User: What is the target, and where does the nanobody sit on it?

Target: MAGPRYKADIGGGSLKIPESRIIAGLLLDGVSDEQWRHAIEVENVLQRRSPGTAKRQSSLIRARLQSMGADLWRLVRDGSTQVATQAVFAAAIKHSALLGDFLDLVVRDQFRMFRTDLPRKMWDQYLEQCRNRDPLMPVWQDSTANKLADCVYRILAEVGYVTDSKTYRLKPVRISGEVMSYLRENDEQYVIRCIQVSI

Starting nanobody: QVQLVESGGGLVQAGGSLRLSCAASGFTISSYSSHWYRQAPGKEREWVAAISPRNGSTHYADSVKGRFTISRDNAKNTVYLQMNSLKPEDTAVYYCNVLRVSRTLGTGNYWGQGTQVTVSS

Folding the sequences together gives this model.
């Protein structure tokens, strides 16, 4: 492994499901790099305020989805809101060990201990544990660590693991059969372990 | 059957003009973003011009601004590229492309076969 396991790679804001559906469609259509750039930066198909923002968000979504196969991209493009959200979440877990390990080590433990919430301080404690496990992990400024926490809690709220990103009340989530079938058929053992932590 | 057919290429002296056409069949061209690309021998394909669906706003690569004009005739289901003040560096195969990215209508991506433009010095 050529670098740290834990990176500031969760992204800005949310899973961006409407944008992810569009990106999945572009991937499934096999568009060229030139077509990609024009769609994102000139036609502004993601409807962002600047070409720079559109480029950054599309690159993140593309990186998540490209770690997976076309059958998952079809779930993102065509699935119900629940299925598409869970498919993008699966790709985000595969893309970010920082996110995946938080689910596996922290969120799972809260469910096992019958806790009813996931207070923000648990993220801070998790980051310290990550630094202890990963000597190559950079020491992030407080502002970076806070942005990552905001992203993670918003993602958890979108998937349904917390009621909202303000109260942090835990809720169990059942991952749809379509998403789990894809993950099993493609031997995505790490993602399977991380995505369903409330059973 | 969906098809794009380019025409109007040829040999022209530097400073001259050509008009390329891209006729669409099997779909309504005005619901797509329409583009011209070009590829010179030994070079990567580059974007040249675009015309947006419905409102028809136009966009150009810096290398062709002021010399090329993209337009659309909805009644003929055809997109044009008027190329004026041609230079030897405009020599390339020119490709028509249409792309639709819509949450409600889905994604469509079609390419023509290309038409050769050669500008002699």
């Amino acid at each position: 492994m050529a670098g740290p396991r834990y990176k500031a790679d969760i992204g800005g804001g949310s899973l961006k499901i409407p944008e992810s559906r569009i990106i999945a469609g572009l991937l499934l259509d096999g568009v060229s790099d030139e077509q990609w750039r024009h769609a994102i930066e000139v036609e502004n198909v993601l409807q962002r305020r600047s070409p720079g923002t559109a480029k950054r968000q599309s690159s993140l979504i593309r990186a998540r989805l490209q770690s997976m196969g076309a059958d998952l991209w079809r779930l993102v493009r065509d699935g119900s809101t629940q299925v598409a959200t869970q498919a993008v979440f699966a790709a985000a877990i595969k893309h970010s060990a920082l996110l995946g390990d938080f689910l596996d080590l922290v969120v799972r433990d809260q469910f096992r201990m019958f806790r009813t919430d996931l207070p923000r301080k648990m993220w801070d404690q998790y980051l310290e544990q990550c630094r202890n496990r990963d000597p190559l992990m950079p020491v992030w400024q407080d502002s970076t660590a806070n942005k990552l926490a905001d992203c993670v809690y918003r993602i958890l709220a979108e998937v349904g693991y917390v009621t909202d990103s303000k109260t942090y009340r835990l809720k169990p989530v059942r991952i749809s059969g379509e998403v789990m079938s894809y993950l099993r058929e493609n031997d995505e053992q790490y993602v399977i372990r991380c995505i369903q932590v409330s059973i | 059957q969906v098809q794009l057919v380019e025409s109007g290429g040829g040999l022209v002296q530097a400073g001259g003009s050509l008009r390329l056409s891209c006729a669409a069949s099997g779909f309504t061209i005005s619901s797509y973003s329409s583009h011209w690309y070009r590829q010179a021998p030994g070079k990567e394909r580059e974007w040249v011009a675009a015309i947006s669906p419905r409102n028809g706003s136009t966009h150009y690569a810096d290398s062709v601004k002021g010399r090329f004009t993209i337009s659309r005739d909805n009644a003929k289901n055809t997109v044009y590229l008027q190329m004026n003040s041609l230079k030897p560096e405009d020599t390339a195969v020119y490709y028509c492309n249409v792309l639709r990215v819509s949450r409600t209508l889905g994604t469509g991506n079609y390419w023509g076969q290309g038409t050769q433009v050669t500008v002699s010095s």

Advisor: It is an inner membrane protein from Alphaproteobacteria, possibly just one domain. The site runs from target P18 to Q47, across helices and loops, and mixes hydrophobic side chains with acidic and other polar ones. All structures and outcomes here are computed, and none comes from a binding measurement. Numbering is sequential along each chain, with no antibody scheme applied.

User: The first candidate is S33R. In CDR1, the binder's S33 lies against target E43. What happens?

Advisor: Predicted affinity is far lower, so the starting design remains the running best. The mutant has no reliable modelled placement. Arginine could in principle pair with glutamate, but it may be too long for this spot.

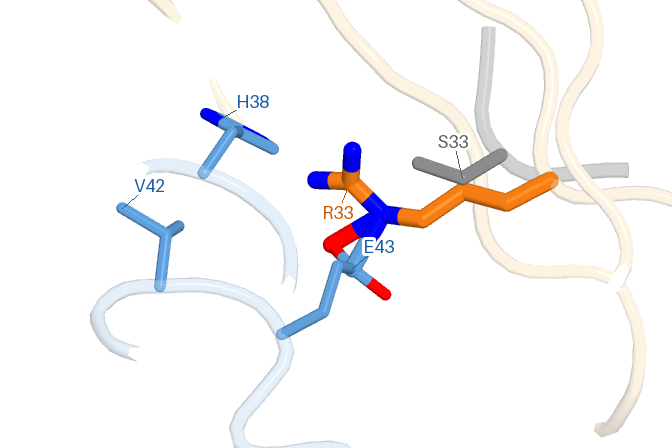
S33R beside target H38, V42 and E43, with the old side chain gray, the new one orange and target residues blue. Each close-up shows one of several predicted models, with close polar atoms joined by dashes; the description keeps to bonds found in a majority of the models.

User: Binder N109, in CDR3, hydrogen bonds to target Q35. What about N109D?

Advisor: It brings a large predicted loss and is dropped. How this version would bind is uncertain. Aspartate keeps asparagine's shape but cannot donate a side-chain hydrogen bond, and its charge is probably unwelcome near target D29.

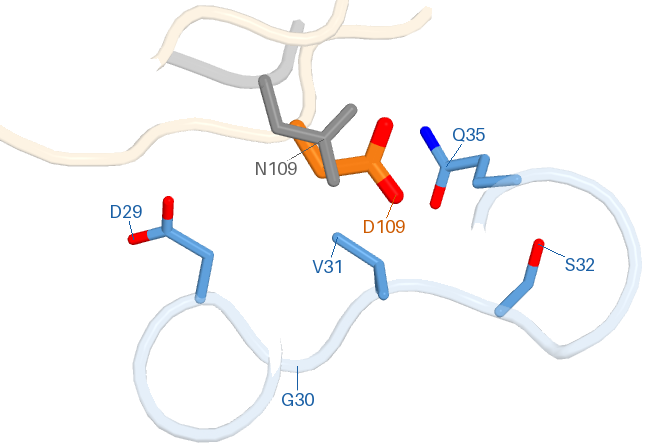
N109D laid onto the earlier design's pose, with target D29, V31 and Q35.

User: And H59N, where the binder's CDR2 histidine touches target V42?

Advisor: Computed binding goes down, so H59 stays. No dependable arrangement emerges, though a smaller, polar amide might cover the valine less well than a ring does.

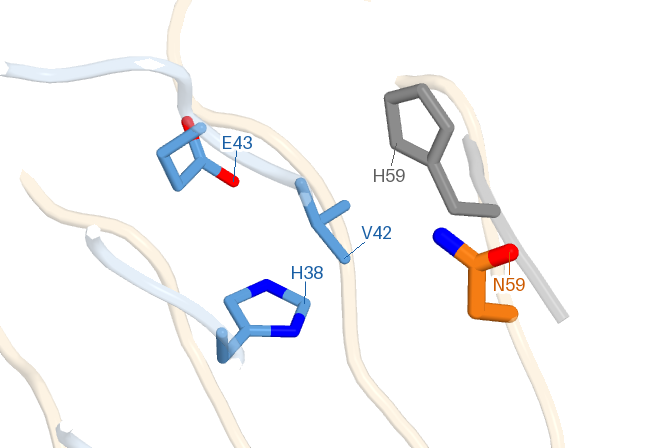
H59N with target H38, V42 and E43.

User: Binder L99, in CDR3, only grazes target V31, Q35 and A39. How does L99Y fare?

Advisor: It is predicted to diminish binding, and leucine is kept. The complex is too uncertain to assign new contacts. Light contact need not mean there is room for a rigid aromatic ring.

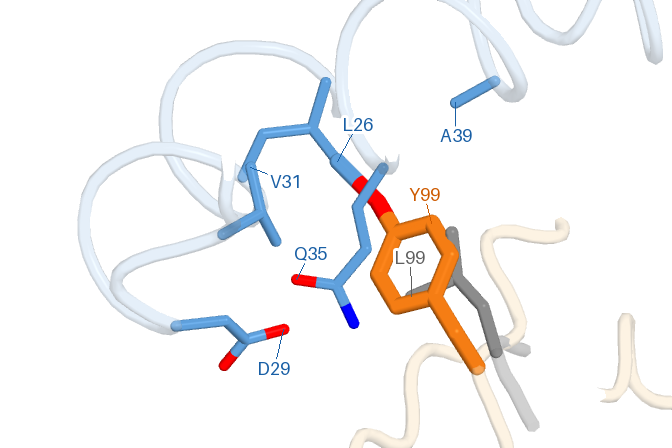
L99Y among target L26, V31, Q35 and A39.

User: What does S33A do to the binder serine next to target E43?

Advisor: The modelled interface improves, making this the running best. A33 still touches E43. Elsewhere, binder L99 now meets target L26 and V31, and W47 meets E34, while T107 loses its packing against D29 and W111 its packing against Q35. The serine hydroxyl seems dispensable, and removing it may let the binder settle a little differently.

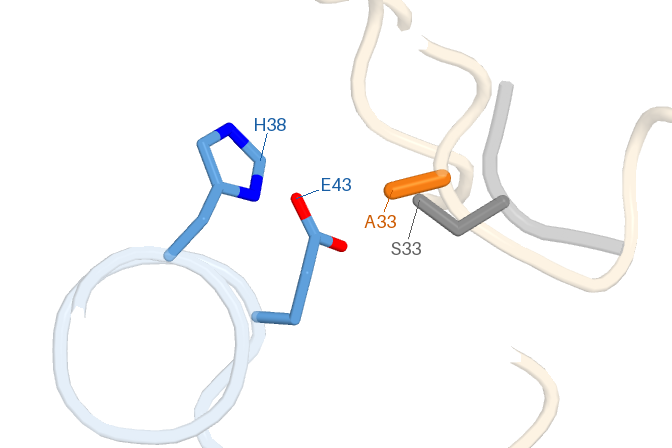
S33A with target H38 and E43.

User: On that background comes V101A. The CDR3 valine contacts target I22 and V45.

Advisor: Predicted affinity is lower, so valine stays. Alanine keeps V45 but loses I22, which suggests that the branched side chain is needed to span both hydrophobic residues.

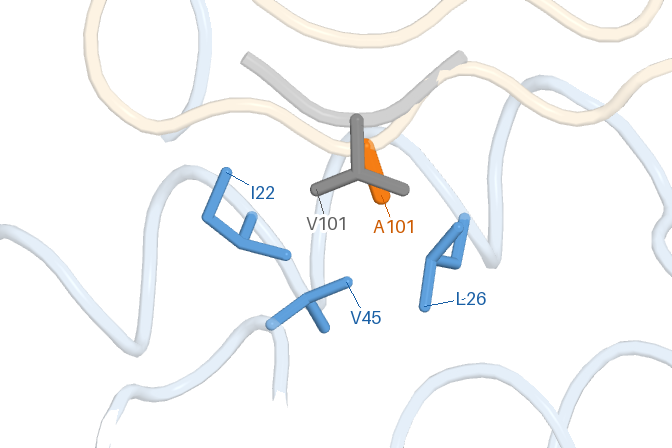
V101A with target I22, L26 and V45.

User: Binder T107, in CDR3, rests against target G25 and hydrogen bonds to its backbone and to D29. What follows from T107H?

Advisor: The modelled interface deteriorates, and the mutation is set aside. Histidine contacts target R77 instead, giving up both hydrogen bonds. Binder H35 gains a hydrogen bond to target E43, and W47 replaces A50 against H38, but that apparently does not compensate. Threonine's compact hydroxyl likely suits the close approach that a glycine allows.

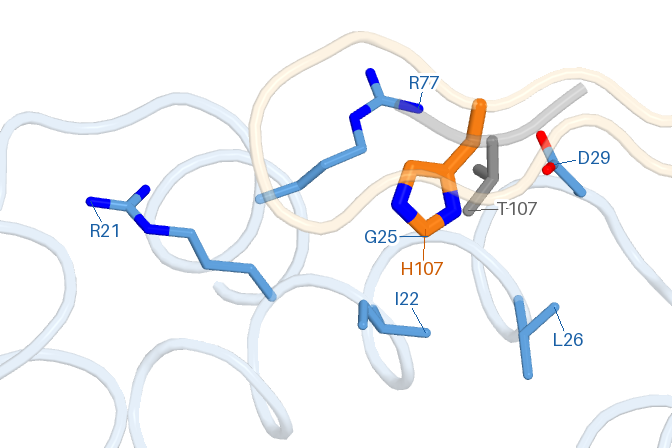
T107H with target G25, D29 and R77.

User: How about A50Y? That CDR2 alanine touches target H38.

Advisor: Computed binding is essentially unchanged, so the running best keeps alanine. Tyrosine reaches target V42 and E43, while binder H59 loses V42. Binder H35 hydrogen bonds to E43, W47 meets H38, and W111 regains Q35. The gains and losses seem to cancel.

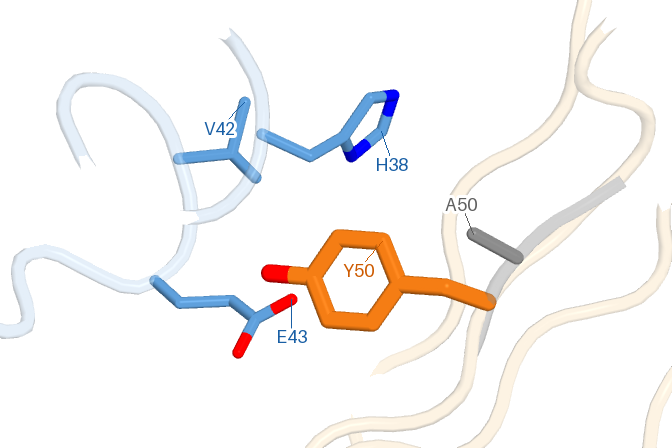
A50Y with target H38, V42 and E43.

User: The CDR2 proline, P53, sits against target E43. What is the effect of P53N?

Advisor: It is predicted to boost binding, and S33A+P53N becomes the running best. N53 hydrogen bonds to E43 through its backbone, and neighbouring R54 also touches that glutamate. Proline has no backbone NH and restricts a loop's shape, so its removal may matter more than the asparagine side chain.

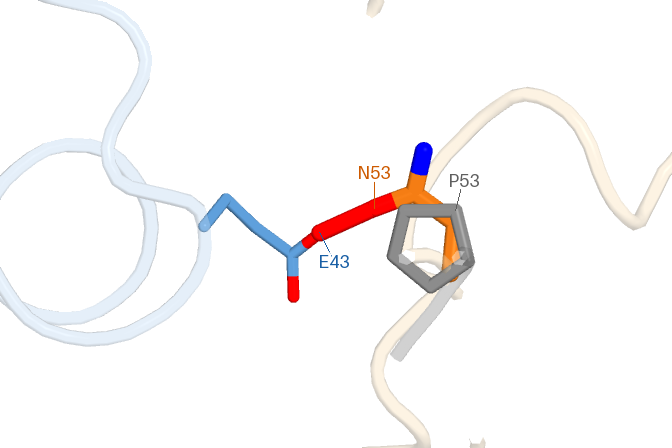
P53N beside target E43.

User: What does T107H do on this background? The threonine still touches target G25 and hydrogen bonds to its backbone and to D29.

Advisor: Computed binding goes down sharply, so T107 is retained. Histidine again turns to target R77, now with a hydrogen bond. Binder W47 replaces A50 at target H38, and two more hydrogen bonds disappear, from binder Y37 to target S32 and binder S52 to target E43. R77 appears a poor substitute for G25 and D29.

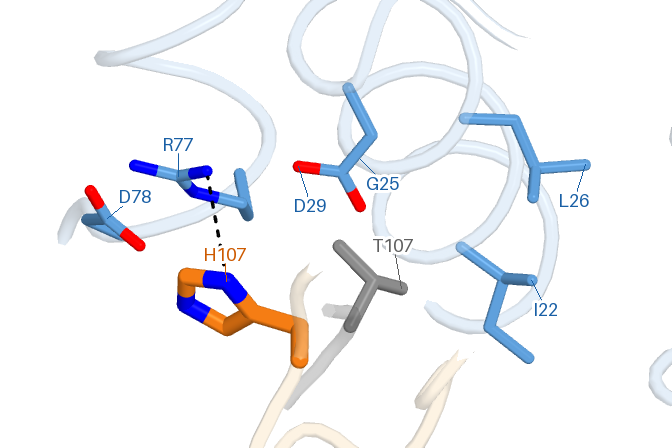
T107H with target G25, D29, R77 and D78.

User: And N109D here? Binder N109 now touches target D29 and hydrogen bonds to both its backbone and Q35.

Advisor: The predicted loss is large, and asparagine stays. Again the binder finds no trustworthy position. The likely problem is a negative charge beside D29, with no side-chain donor left for the backbone carbonyl.

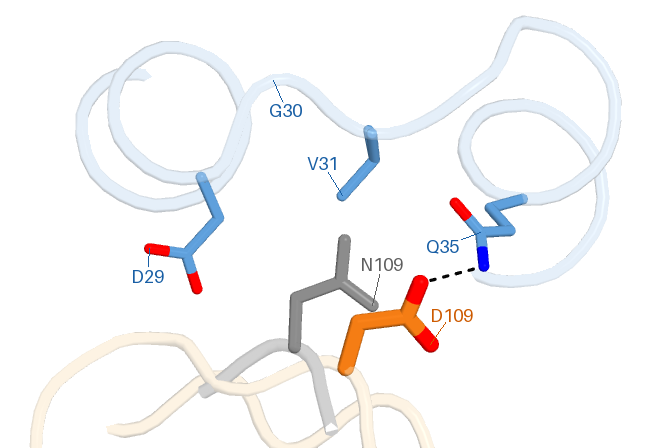
N109D with target D29, G30, V31 and Q35.

User: Binder R103, in CDR3, just brushes target Q47. What about R103T?

Advisor: Predicted affinity is lower, and the candidate is discarded. Threonine makes no consistent contact with the target. It may simply be too short, though losing so faint a contact does not fully explain the drop.

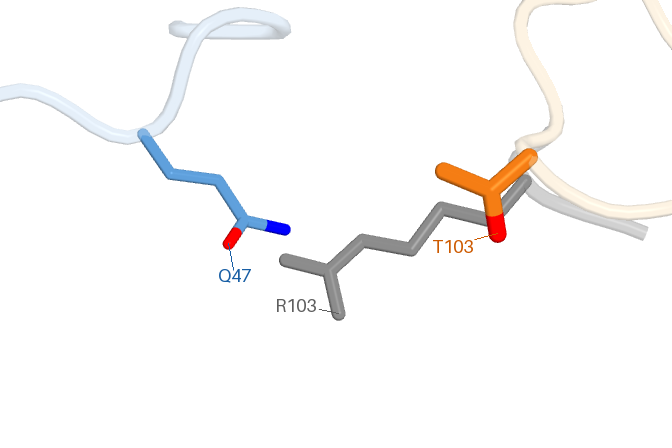
R103T near target Q47.

User: How does N109Y do, replacing the asparagine that hydrogen bonds to target Q35 and the D29 backbone?

Advisor: The modelled interface deteriorates severely, leaving the running best as it is. There is no credible pose to inspect. Since both aspartate and tyrosine fare badly, this position probably needs a small, neutral hydrogen-bonding group.

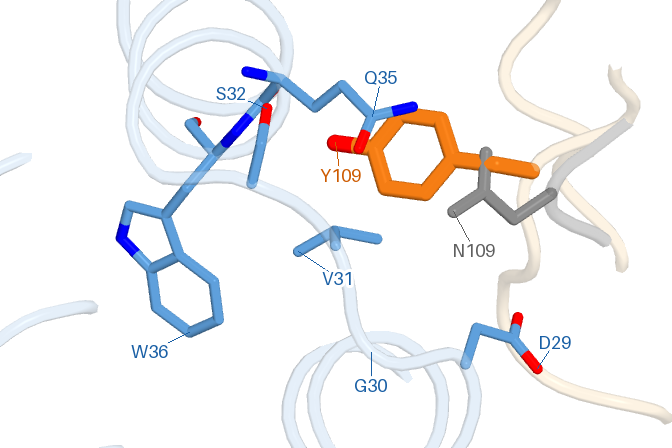
N109Y laid onto the earlier design's pose, with target D29, Q35 and W36.

User: What about R103F, at the arginine that lightly meets target Q47?

Advisor: Computed binding goes up, and the running best is now S33A+P53N+R103F. Phenylalanine nestles against target P18, E19, I22 and L46. Binder T107 adds contact with I22, H35 hydrogen bonds to E43, and W47 takes over H38 from A50, while the Y37 and S52 hydrogen bonds are lost. The ring plausibly covers a largely hydrophobic patch that arginine and threonine leave unused.

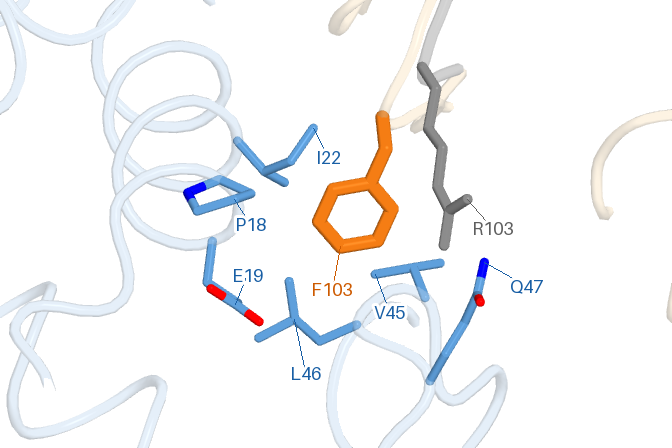
R103F with target P18, E19, I22, L46 and Q47.

User: Binder A33 lies against target E43. What does A33Y give?

Advisor: It is predicted to diminish binding greatly, so alanine stays. Tyrosine still touches E43, and binder Y37 and W47 form new contacts with target E34, but L99 loses L26 and V31. Taken with the arginine result, this suggests that bulk at position 33 pushes the binder out of its seat.

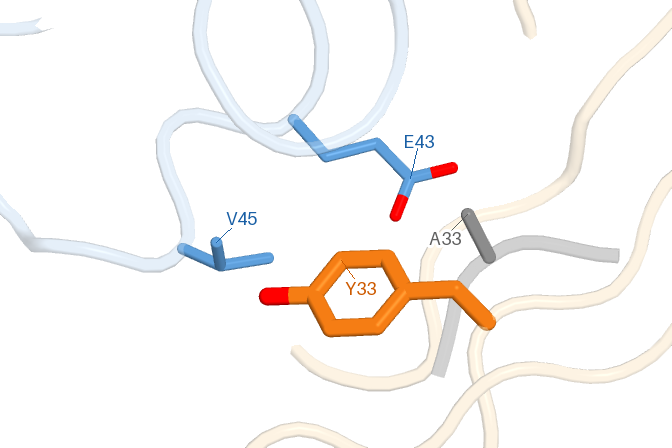
A33Y with target E43 and V45.

User: And F103M, replacing the ring that contacts target P18, E19, I22 and L46?

Advisor: That is a predicted loss, and phenylalanine is kept. Methionine holds only I22. Binder A50 replaces W47 at target H38, and S52 replaces H35 in hydrogen bonding to E43. Hydrophobicity alone seems insufficient, as a thin, flexible chain covers less of the patch than a flat ring.

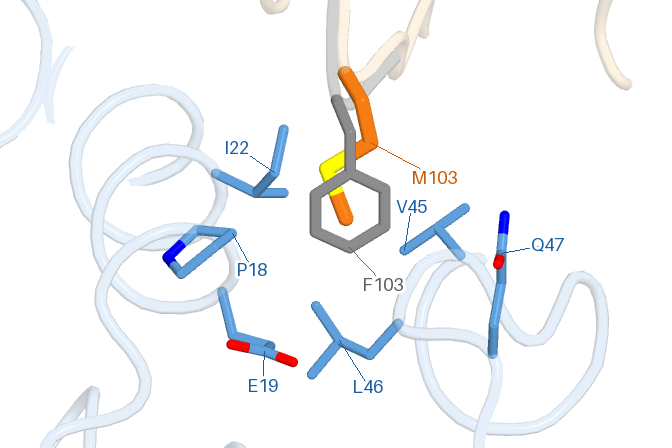
F103M with target P18, E19, I22 and L46.

User: Which design is best overall?

Advisor: S33A+P53N+R103F, with far higher predicted affinity than the start and a confidently modelled interface.

Final nanobody: QVQLVESGGGLVQAGGSLRLSCAASGFTISSYASHWYRQAPGKEREWVAAISNRNGSTHYADSVKGRFTISRDNAKNTVYLQMNSLKPEDTAVYYCNVLRVSFTLGTGNYWGQGTQVTVSS

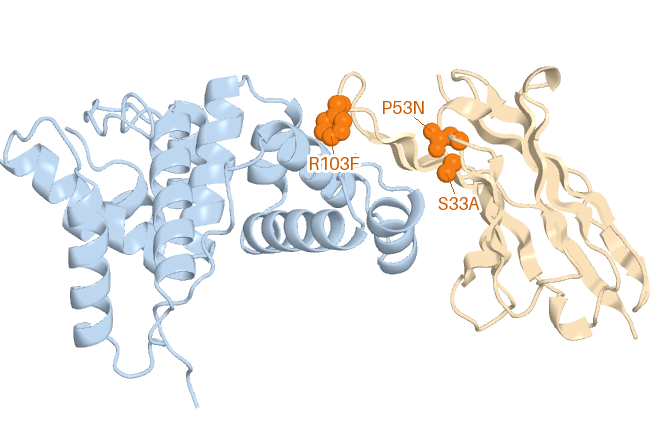
The final complex, with the target pale blue, the binder pale orange and the side chains that differ from the start as orange spheres.

User: What does this target want from a binder?

Advisor: The predictions favor a CDR3 that covers its hydrophobic surface: an aromatic ring at binder 103 against target P18, I22 and L46, valine at 101 across I22 and V45, and leucine at 99 against L26 and V31. Beside these, they favor compact, neutral hydrogen bonders, with T107 engaging target G25 and D29, and N109 engaging D29 and Q35.

Around target E43, they favor a small residue at binder 33 and asparagine over proline at 53, although in the final model it is H35 and R54 that hydrogen bond to E43. Binder W47 covers target E34 and H38, histidine does better than asparagine at 59, and position 50 tolerates alanine or tyrosine.

The changes to avoid, by these predictions, are bulk at binder 33, 99, 107 or 109, a negative charge at 109, a smaller side chain at 101, and a short or slender one at 103.